The target was the Protein lines homolog from Glomeraceae, possibly a single domain of it.

Target sequence: MESVSLQMNHILNHFTSHDFFLRFLISTGFNHSILLDFIISNETNFLEFLLKYCKYLEQDISQFFIICKKFDKKNSEMENCAEQVLRVFNCLIQSIQSLMEKKLFPYNATSLIKRLKKVELCLKEVIYNN

Starting nanobody (VHH) sequence: QVQLVESGGGLVQAGGSLRLSCAASGITDSNYHTGWYRQAPGKERELVAGITGSRHTAYYADSVKGRFTISRDNAKNTVYLQMNSLKPEDTAVYYCAALNSINPDDFYWGQGTQVTVSS

Computed backbone of the complex, before any changes:
């Protein structure tokens, strides 16, 4: 993204890109709490993006892992990008469930949890069982 | 160990303001979320407002939006609830609570502080 002219019309295309999602996670330090803030703030673009991207990730899991390996090769400090992504999903699911159980979550996130759990399962199956 | 101490409750006339404080000790990371809850006699305890630990994202029950503001002072490890335009129906015991979102056994309550709004 080197040109100013790319910023508005191409943002949505980046929201369905594994590269873009991974760069976002790296920018947070793989910190699920930052994602949780975006989910809780009720920023409609992020929640909608996350739900759509999770569905895309499930359907394109093989390409996701190829891109993860490219990130592993480019940064010697980043070990096993895919496992870090799995941990982010695991912690995010656990956090949302805990907050809902204590009535400390601002809306009903049952559908979001179902989507996140599907991604978590897909990631686990490739990481541990293939 | 997390300990929470509320203060700032009291008696106030309708239309008035109060500021509640929840002083915390033992909160050491951004995984803790803090909430203010209230319980009126004969009613279930309900969430009033919440604030996240990492970016201080605030959220509110519909009944208090625009009147109440939750905030956090990291230097004092204290969460505040500024309550404006108070109504008699805001009368309740107000409790703060903190949850470590990745460890649900780490959930702590304060002792509660009474807020009474007279007409």
């Amino acid at each position: 993204m080197e040109s100013v002219s790319l910023q508005m019309n191409h943002i949505l295309n980046h929201f369905t890109s594994h590269d873009f999602f991974l760069r976002f996670l790296i920018s947070t330090g793989f910190n699920h709490s930052i994602l949780l803030d975006f989910i809780i703030s009720n920023e409609t673009n992020f929640l909608e993006f996350l739900l759509k991207y999770c569905k895309y990730l499930e359907q394109d899991i093989s390409q996701f892992f190829i891109i993860c390996k490219k990130f592993d090769k480019k940064n010697s400090e980043m070990e096993n990008c895919a496992e870090q992504v799995l941990r982010v999903f695991n912690c995010l699911i656990q956090s949302i469930q805990s907050l809902m159980e204590k009535k400390l979550f601002p809306y009903n996130a049952t559908s979001l949890i179902k989507r996140l759990k599907k991604v978590e399962l897909c990631l686990k199956e490739v990481i541990y069982n293939n | 160990q997390v300990q929470l101490v509320e203060s700032g409750g009291g008696l106030v006339q309708a239309g008035g303001s109060l500021r509640l404080s929840c002083a915390a000790s033992g909160i050491t990371d951004s995984n803790y979320h803090t909430g203010w809850y209230r319980q009126a006699p004969g009613k279930e305890r309900e969430l009033v407002a919440g604030i996240t630990g990492s970016r201080h994202t605030a959220y509110y029950a519909d009944s208090v939006k625009g009147r109440f503001t939750i905030s956090r002072d990291n230097a004092k490890n204290t969460v505040y609830l500024q309550m404006n335009s108070l109504k008699p129906e805001d009368t309740a015991v107000y409790y703060c609570a903190a949850l470590n979102s990745i460890n649900p056994d780490d959930f702590y309550w304060g002792q509660g502080t009474q807020v009474t709004v007279s007409s």

All structures and effects were computed, not measured, with each outcome drawn from a comparison of predicted interfaces.

T57Q+F107W greatly decreased predicted affinity relative to the starting design. Binder Thr57 in CDR2 had hydrogen-bonded to target Asp37 and touched Ile40 and Ser41, while binder Phe107 in CDR3 had rested against target Lys102. The larger side chains may not have fitted, but the variant could not be placed reliably, leaving its contacts unknown.

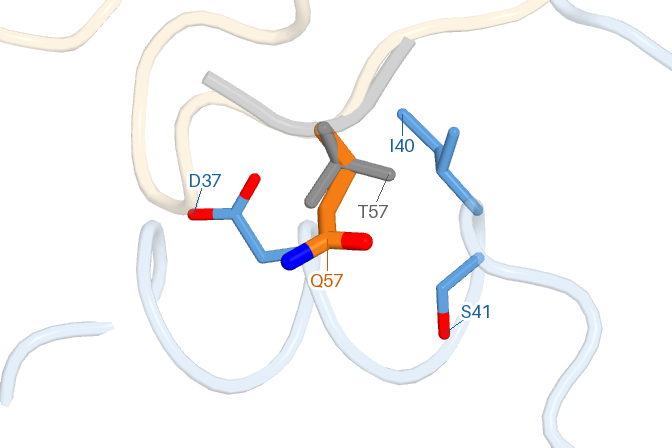
T57Q overlaid on the earlier pose near target Asp37, Ile40 and Ser41, with the old side chain gray, the new one orange and target residues blue. In every panel, a dashed line is a polar contact in that particular model; the text counts only contacts that most of the models share.

G35I+T57H was predicted to impair binding severely. Binder Ile35 in CDR1 reached target Leu104, which glycine had only grazed, but binder His57 kept only the contact with target Ser41. The nanobody shifted, and its Asn31 and His33 lost contacts with target Ser33, Leu36 and Leu99. Either the added bulk or the missing hydrogen bond to target Asp37 could have been responsible.

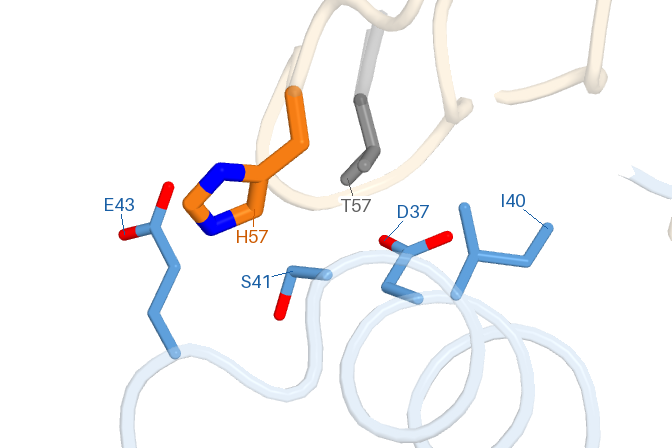
T57H with target Asp37, Ile40, Ser41 and Glu43.

With Y59V+P104T, predicted affinity was much lower. Binder Tyr59 in CDR2 had lain against target Ile40, Leu104 and Pro106 and hydrogen-bonded to the Leu104 backbone, whereas binder Pro104 in CDR3 had made only marginal contact. No dependable binding geometry emerged, plausibly because valine lacks both the reach and the hydroxyl of tyrosine.

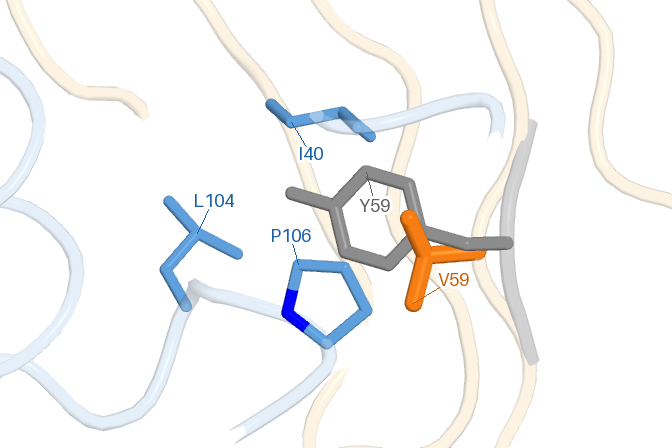
Y59V overlaid on the earlier pose, beside target Ile40, Leu104 and Pro106.

G50P+S54D+S101R+P104L was predicted to destabilize the complex strongly, and its placement was uncertain. Binder Ser54 had hydrogen-bonded to target Ser33 and Asp37, so aspartate there may have brought two negative charges together. Binder Ser101 had sat against target Ser95, Ser98 and Leu99, where arginine may have been too large. The other two binder positions had only skimmed the target.

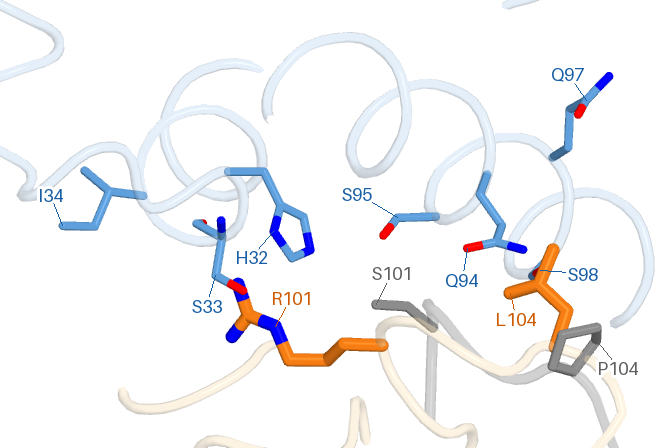
S101R+P104L overlaid on the earlier pose, near target His32, Ser33, Gln94, Ser95 and Ser98.

T34G+R55L increased predicted affinity and replaced the starting design as the current lead. In CDR2, binder Leu55 kept the arginine's packing and backbone hydrogen bond to target Asp37, suggesting that this contact needed no positive charge. Binder position 34 in CDR1 remained peripheral. Elsewhere, binder His33 gained contact with target Leu104, and the backbone of binder Ser101 bonded to target His32, while contacts with target Ser33, Leu36 and Lys102 were lost. This exchange did not clearly explain the gain.

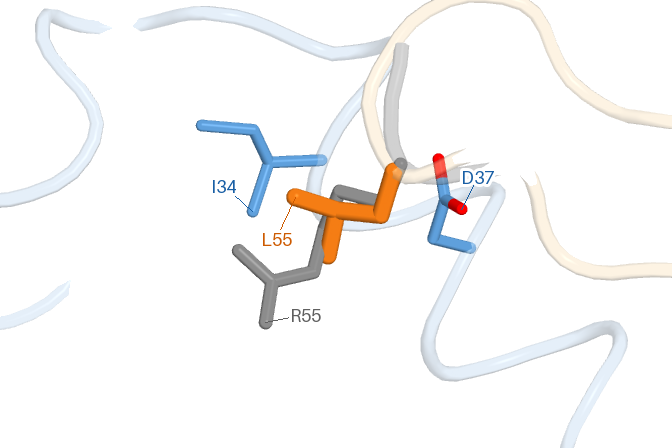
R55L with target Ile34 and Asp37.

G53P+S101V was predicted to improve binding further, and both replacements were carried forward. Binder Val101 in CDR3 retained the backbone hydrogen bond to target His32 and added packing against Ser33 and Leu36, the latter a natural partner for a small hydrophobic side chain. Binder Pro53 only brushed target Ser33 but may have stiffened CDR2. Binder Ser54 also gained a hydrogen bond to target Ser33, and binder Pro104 met target Ser95. The effects of the two replacements could not be separated.

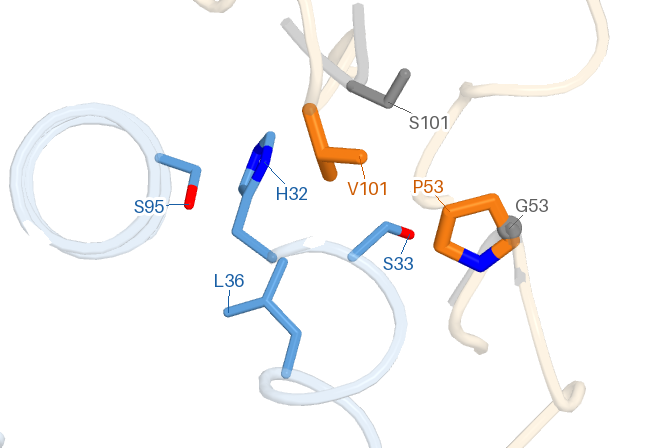
G53P+S101V with target His32, Ser33, Leu36 and Ser95.

For S54Y+L55N+T57H+P104L, predicted affinity was lower than for the current lead. Binder Tyr54 added contact with target Asp37, binder Asn55 preserved the leucine's contacts, and binder Leu104 extended to target Ser98. However, binder His57 lay against target Ile40 and Ser41 without the side-chain and backbone hydrogen bonds that threonine had made to target Asp37. That loss may have outweighed the extra packing.

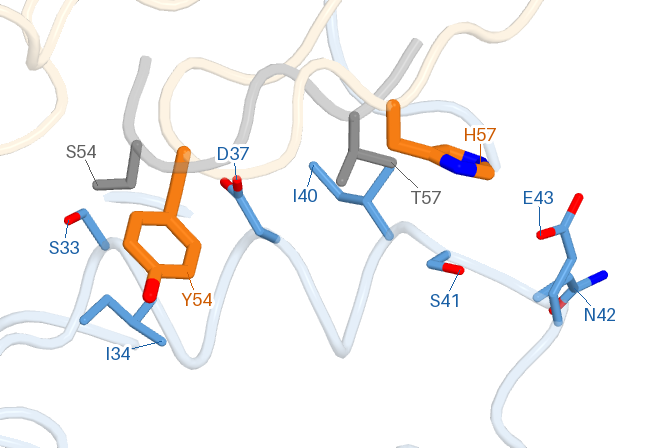
S54Y+T57H with target Ser33, Ile34, Asp37, Ile40 and Ser41.

S54G+T57I+L99E+F107H was predicted to diminish binding sharply, and no reliable complex was obtained. Isoleucine removed the binder Thr57 hydroxyl that had bonded to target Asp37, and glycine removed the binder Ser54 hydroxyl near target Ser33. In CDR3, binder Leu99 had packed against target Ser98 and Leu99, where burying a charged glutamate would probably be costly. Histidine also offered target Lys102 a smaller, more polar ring.

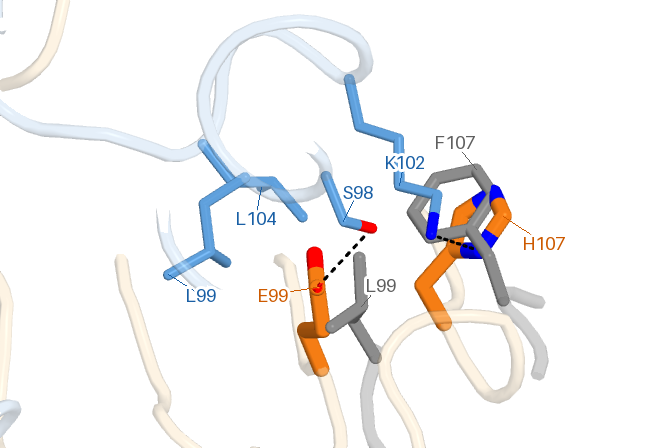
L99E+F107H with target Ser98, Leu99, Lys102 and Leu104.

L99P+F107H also gave far lower predicted affinity, with no well-defined pose. Both replacements altered the hydrophobic CDR3 residues that had covered target Ser98, Leu99 and Lys102, and proline may also have distorted the loop. Because CDR2 was unchanged, the result suggested that this CDR3 pair mattered in its own right.

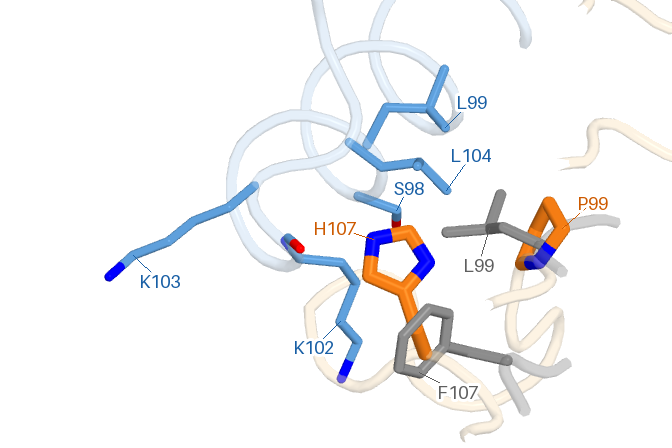
L99P+F107H overlaid on the earlier pose, near target Ser98, Leu99 and Lys102.

L55F+Y59L decreased predicted affinity by a wide margin. Binder Phe55 kept the backbone bond to target Asp37 and added contact with Phe38. Binder Leu59 touched target Leu104 and Pro106, but lost the tyrosine's contact with target Ile40 and its hydrogen bond to the target backbone. Binder framework residue Tyr37 also stopped packing against target Lys103 and Leu104. New contacts elsewhere did not compensate, suggesting that hydrophobicity alone was insufficient at position 59.

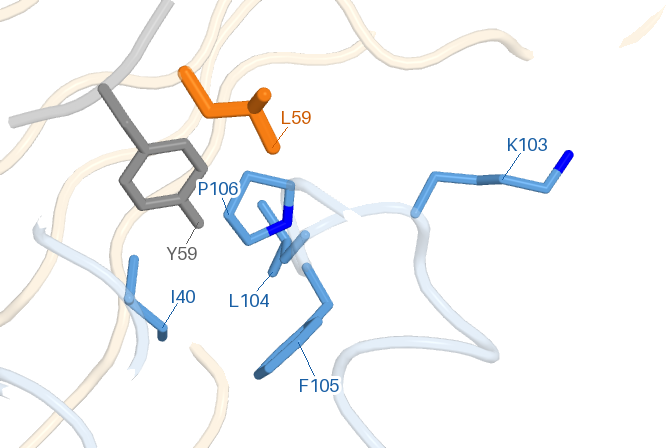
Y59L with target Ile40, Lys103, Leu104 and Pro106.

S30N+S54A+I102F+N103R was predicted to boost binding, and this variant became the current lead. Binder Phe102 in CDR3 packed against target His32 and Ser33, where isoleucine had scarcely reached the histidine. Binder Ala54 gave up a hydrogen bond to target Ser33 but fitted against both Ser33 and Ile34. Binder Asn30 and Arg103, like their predecessors, made no consistent target contact. The broad aromatic ring and compact alanine plausibly improved the fit, although neither was tested alone.

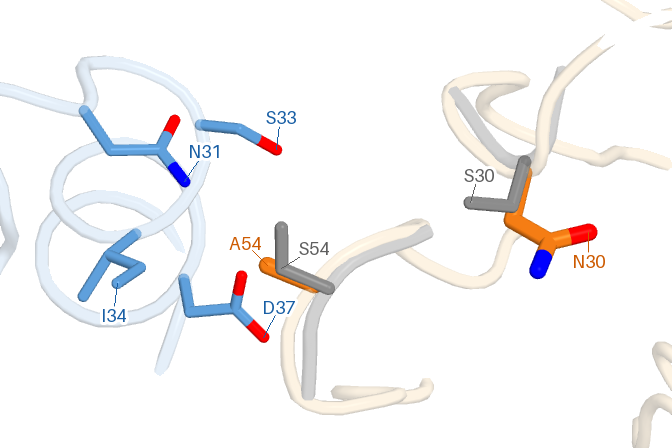
S30N+S54A with target Asn31, Ser33, Ile34 and Asp37.

Predicted affinity decreased steeply with G34A+T52S. Binder position 34 still only grazed target Leu104. In CDR2, binder Ser52 kept the hydrogen bond to target Asp37 but lost the threonine's packing against it. Binder Thr57 also lost its hydrogen bonds to that aspartate, while gaining contact with target Ile40. The methyl group of binder Thr52 may have helped organize this network, although an indirect effect of the alanine could not be excluded.

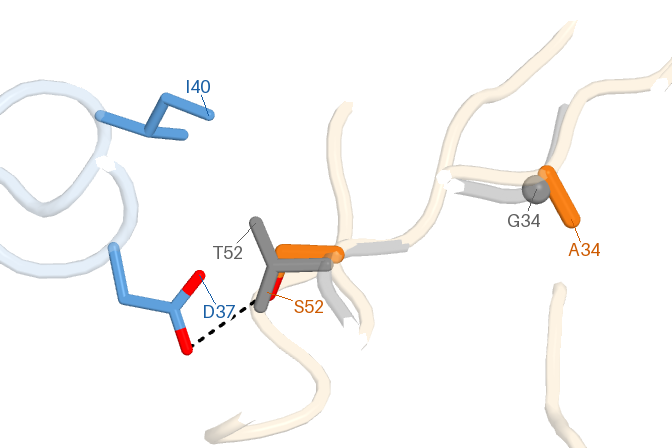
G34A+T52S with target Asp37 and Ile40.

Y59I+F107H was predicted to destabilize the complex greatly, and the nanobody's position could not be established. Isoleucine could not reproduce the side-chain hydrogen bond from binder Tyr59 to the target Leu104 backbone, and probably covered target Ile40 and Pro106 less well. Histidine may also have been a poorer partner than phenylalanine for the long side chain of target Lys102.

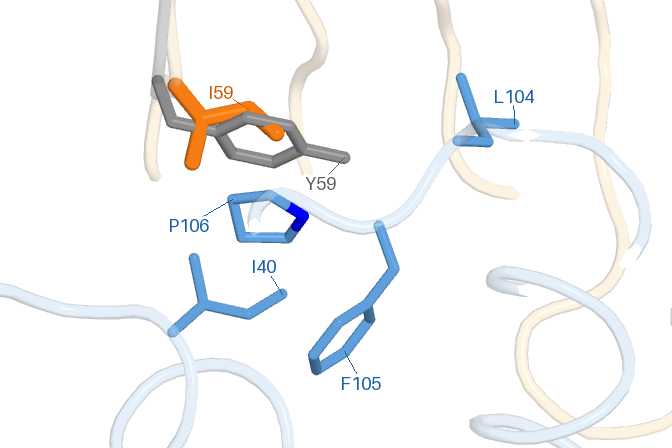
Y59I overlaid on the earlier pose, beside target Ile40, Leu104, Phe105 and Pro106.

The variant T52L+A54K+V101T+F107Q had much lower predicted affinity and no trustworthy pose. Leucine removed the binder Thr52 hydroxyl that had bonded to target Asp37, and lysine put a long, charged chain where alanine had fitted against target Ser33 and Ile34. The other replacements made the partners of target Leu36 and Lys102 more polar. Any of these could have contributed.

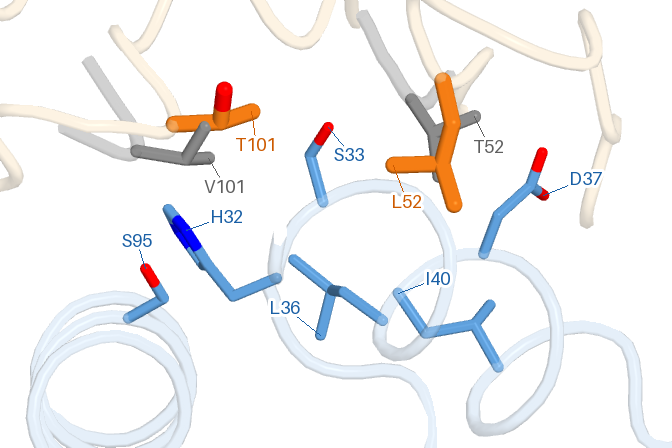
T52L+V101T with target His32, Ser33, Leu36, Asp37 and Ile40.

G35V+L55T+T57L+V101I was predicted to impair binding heavily, and its new contacts could not be assigned. Loss of the binder Thr57 hydroxyl at target Asp37 was again a plausible cause. The variant also shortened binder Leu55, which had touched target Asp37 and Phe38, and added bulk near target Leu104 and Leu36.

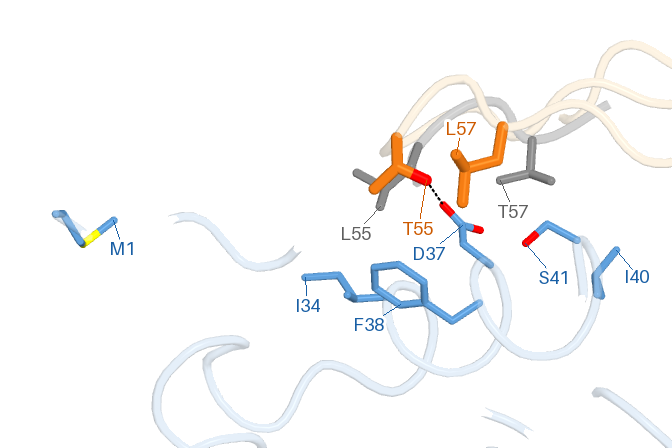
L55T+T57L with target Ile34, Asp37, Phe38, Ile40 and Ser41.

With L55G+T57H+Y59R+L99Q, predicted affinity decreased drastically, and no convincing arrangement was found. The three CDR2 residues had together contacted target Asp37, Phe38, Ile40, Ser41, Leu104 and Pro106, while binder Leu99 had met target Ser98 and Leu99. Hydrogen bonding and nonpolar packing were probably disrupted at once.

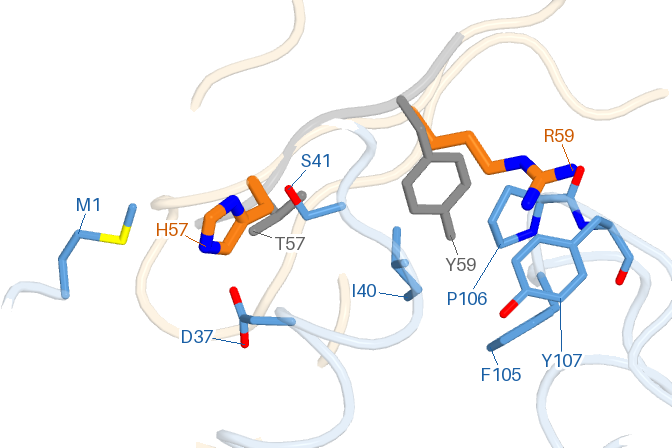
T57H+Y59R overlaid on the earlier pose, near target Asp37, Ile40, Ser41 and Pro106.

H33Y+T52K+A54L+T57N was predicted to diminish binding severely, leaving the geometry unresolved. It removed both binder threonines that had hydrogen-bonded to target Asp37, and offering that aspartate a positively charged lysine did not rescue the variant. Larger residues at binder position 33, beside target Leu99, and position 54, beside target Ser33 and Ile34, may have added crowding.

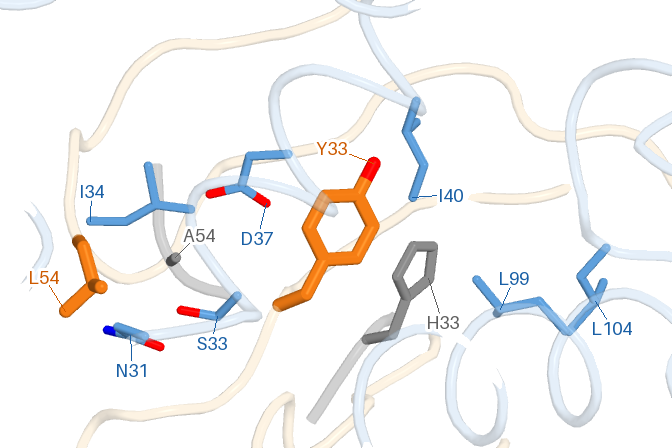
H33Y+A54L with target Ser33, Ile34, Asp37, Leu99 and Leu104.

The best design overall carried S30N+T34G+G53P+S54A+R55L+S101V+I102F+N103R. Its predicted affinity was far higher than that of the starting nanobody, and its interface was modelled with confidence.

Final sequence: QVQLVESGGGLVQAGGSLRLSCAASGITDNNYHGGWYRQAPGKERELVAGITPALHTAYYADSVKGRFTISRDNAKNTVYLQMNSLKPEDTAVYYCAALNVFRPDDFYWGQGTQVTVSS

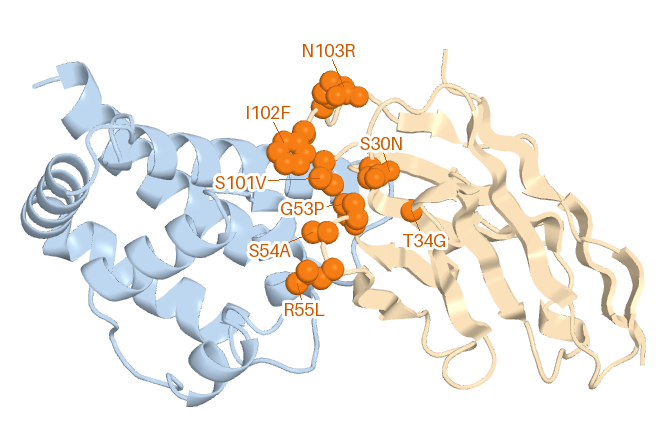
The final complex, with the target pale blue, the binder pale orange and side chains that differ from the start as orange spheres.

Overall, the predictions favored a binder that surrounded target Asp37 with short, neutral hydrogen-bonding groups from CDR2: the hydroxyls of Thr52 and Thr57 and the backbone at positions 55 and 57. They also favored keeping binder Tyr59, whose ring spanned target Ile40 and Pro106 and whose hydroxyl could reach the target Leu104 backbone. Binder framework residues Tyr37 and Leu47, which were never varied, covered target Lys102 to Leu104.

Around this core, the predictions favored hydrophobic side chains sized to their sites: binder Ala54 against target Ser33 and Ile34, binder Leu55 against target Asp37 and Phe38, binder Val101 against target Leu36, and binder Phe102 against target His32 and Ser33. Binder His33, Leu99, Pro104 and Phe107 lined the target helix from Gln94 to Lys102. The changes to avoid were replacing either threonine at 52 and 57, removing Tyr59, exchanging binder Leu99 for a polar residue or proline, replacing Phe107, and adding bulk at binder positions 35 or 54. Because every variant combined replacements, these preferences for individual positions remained inferences.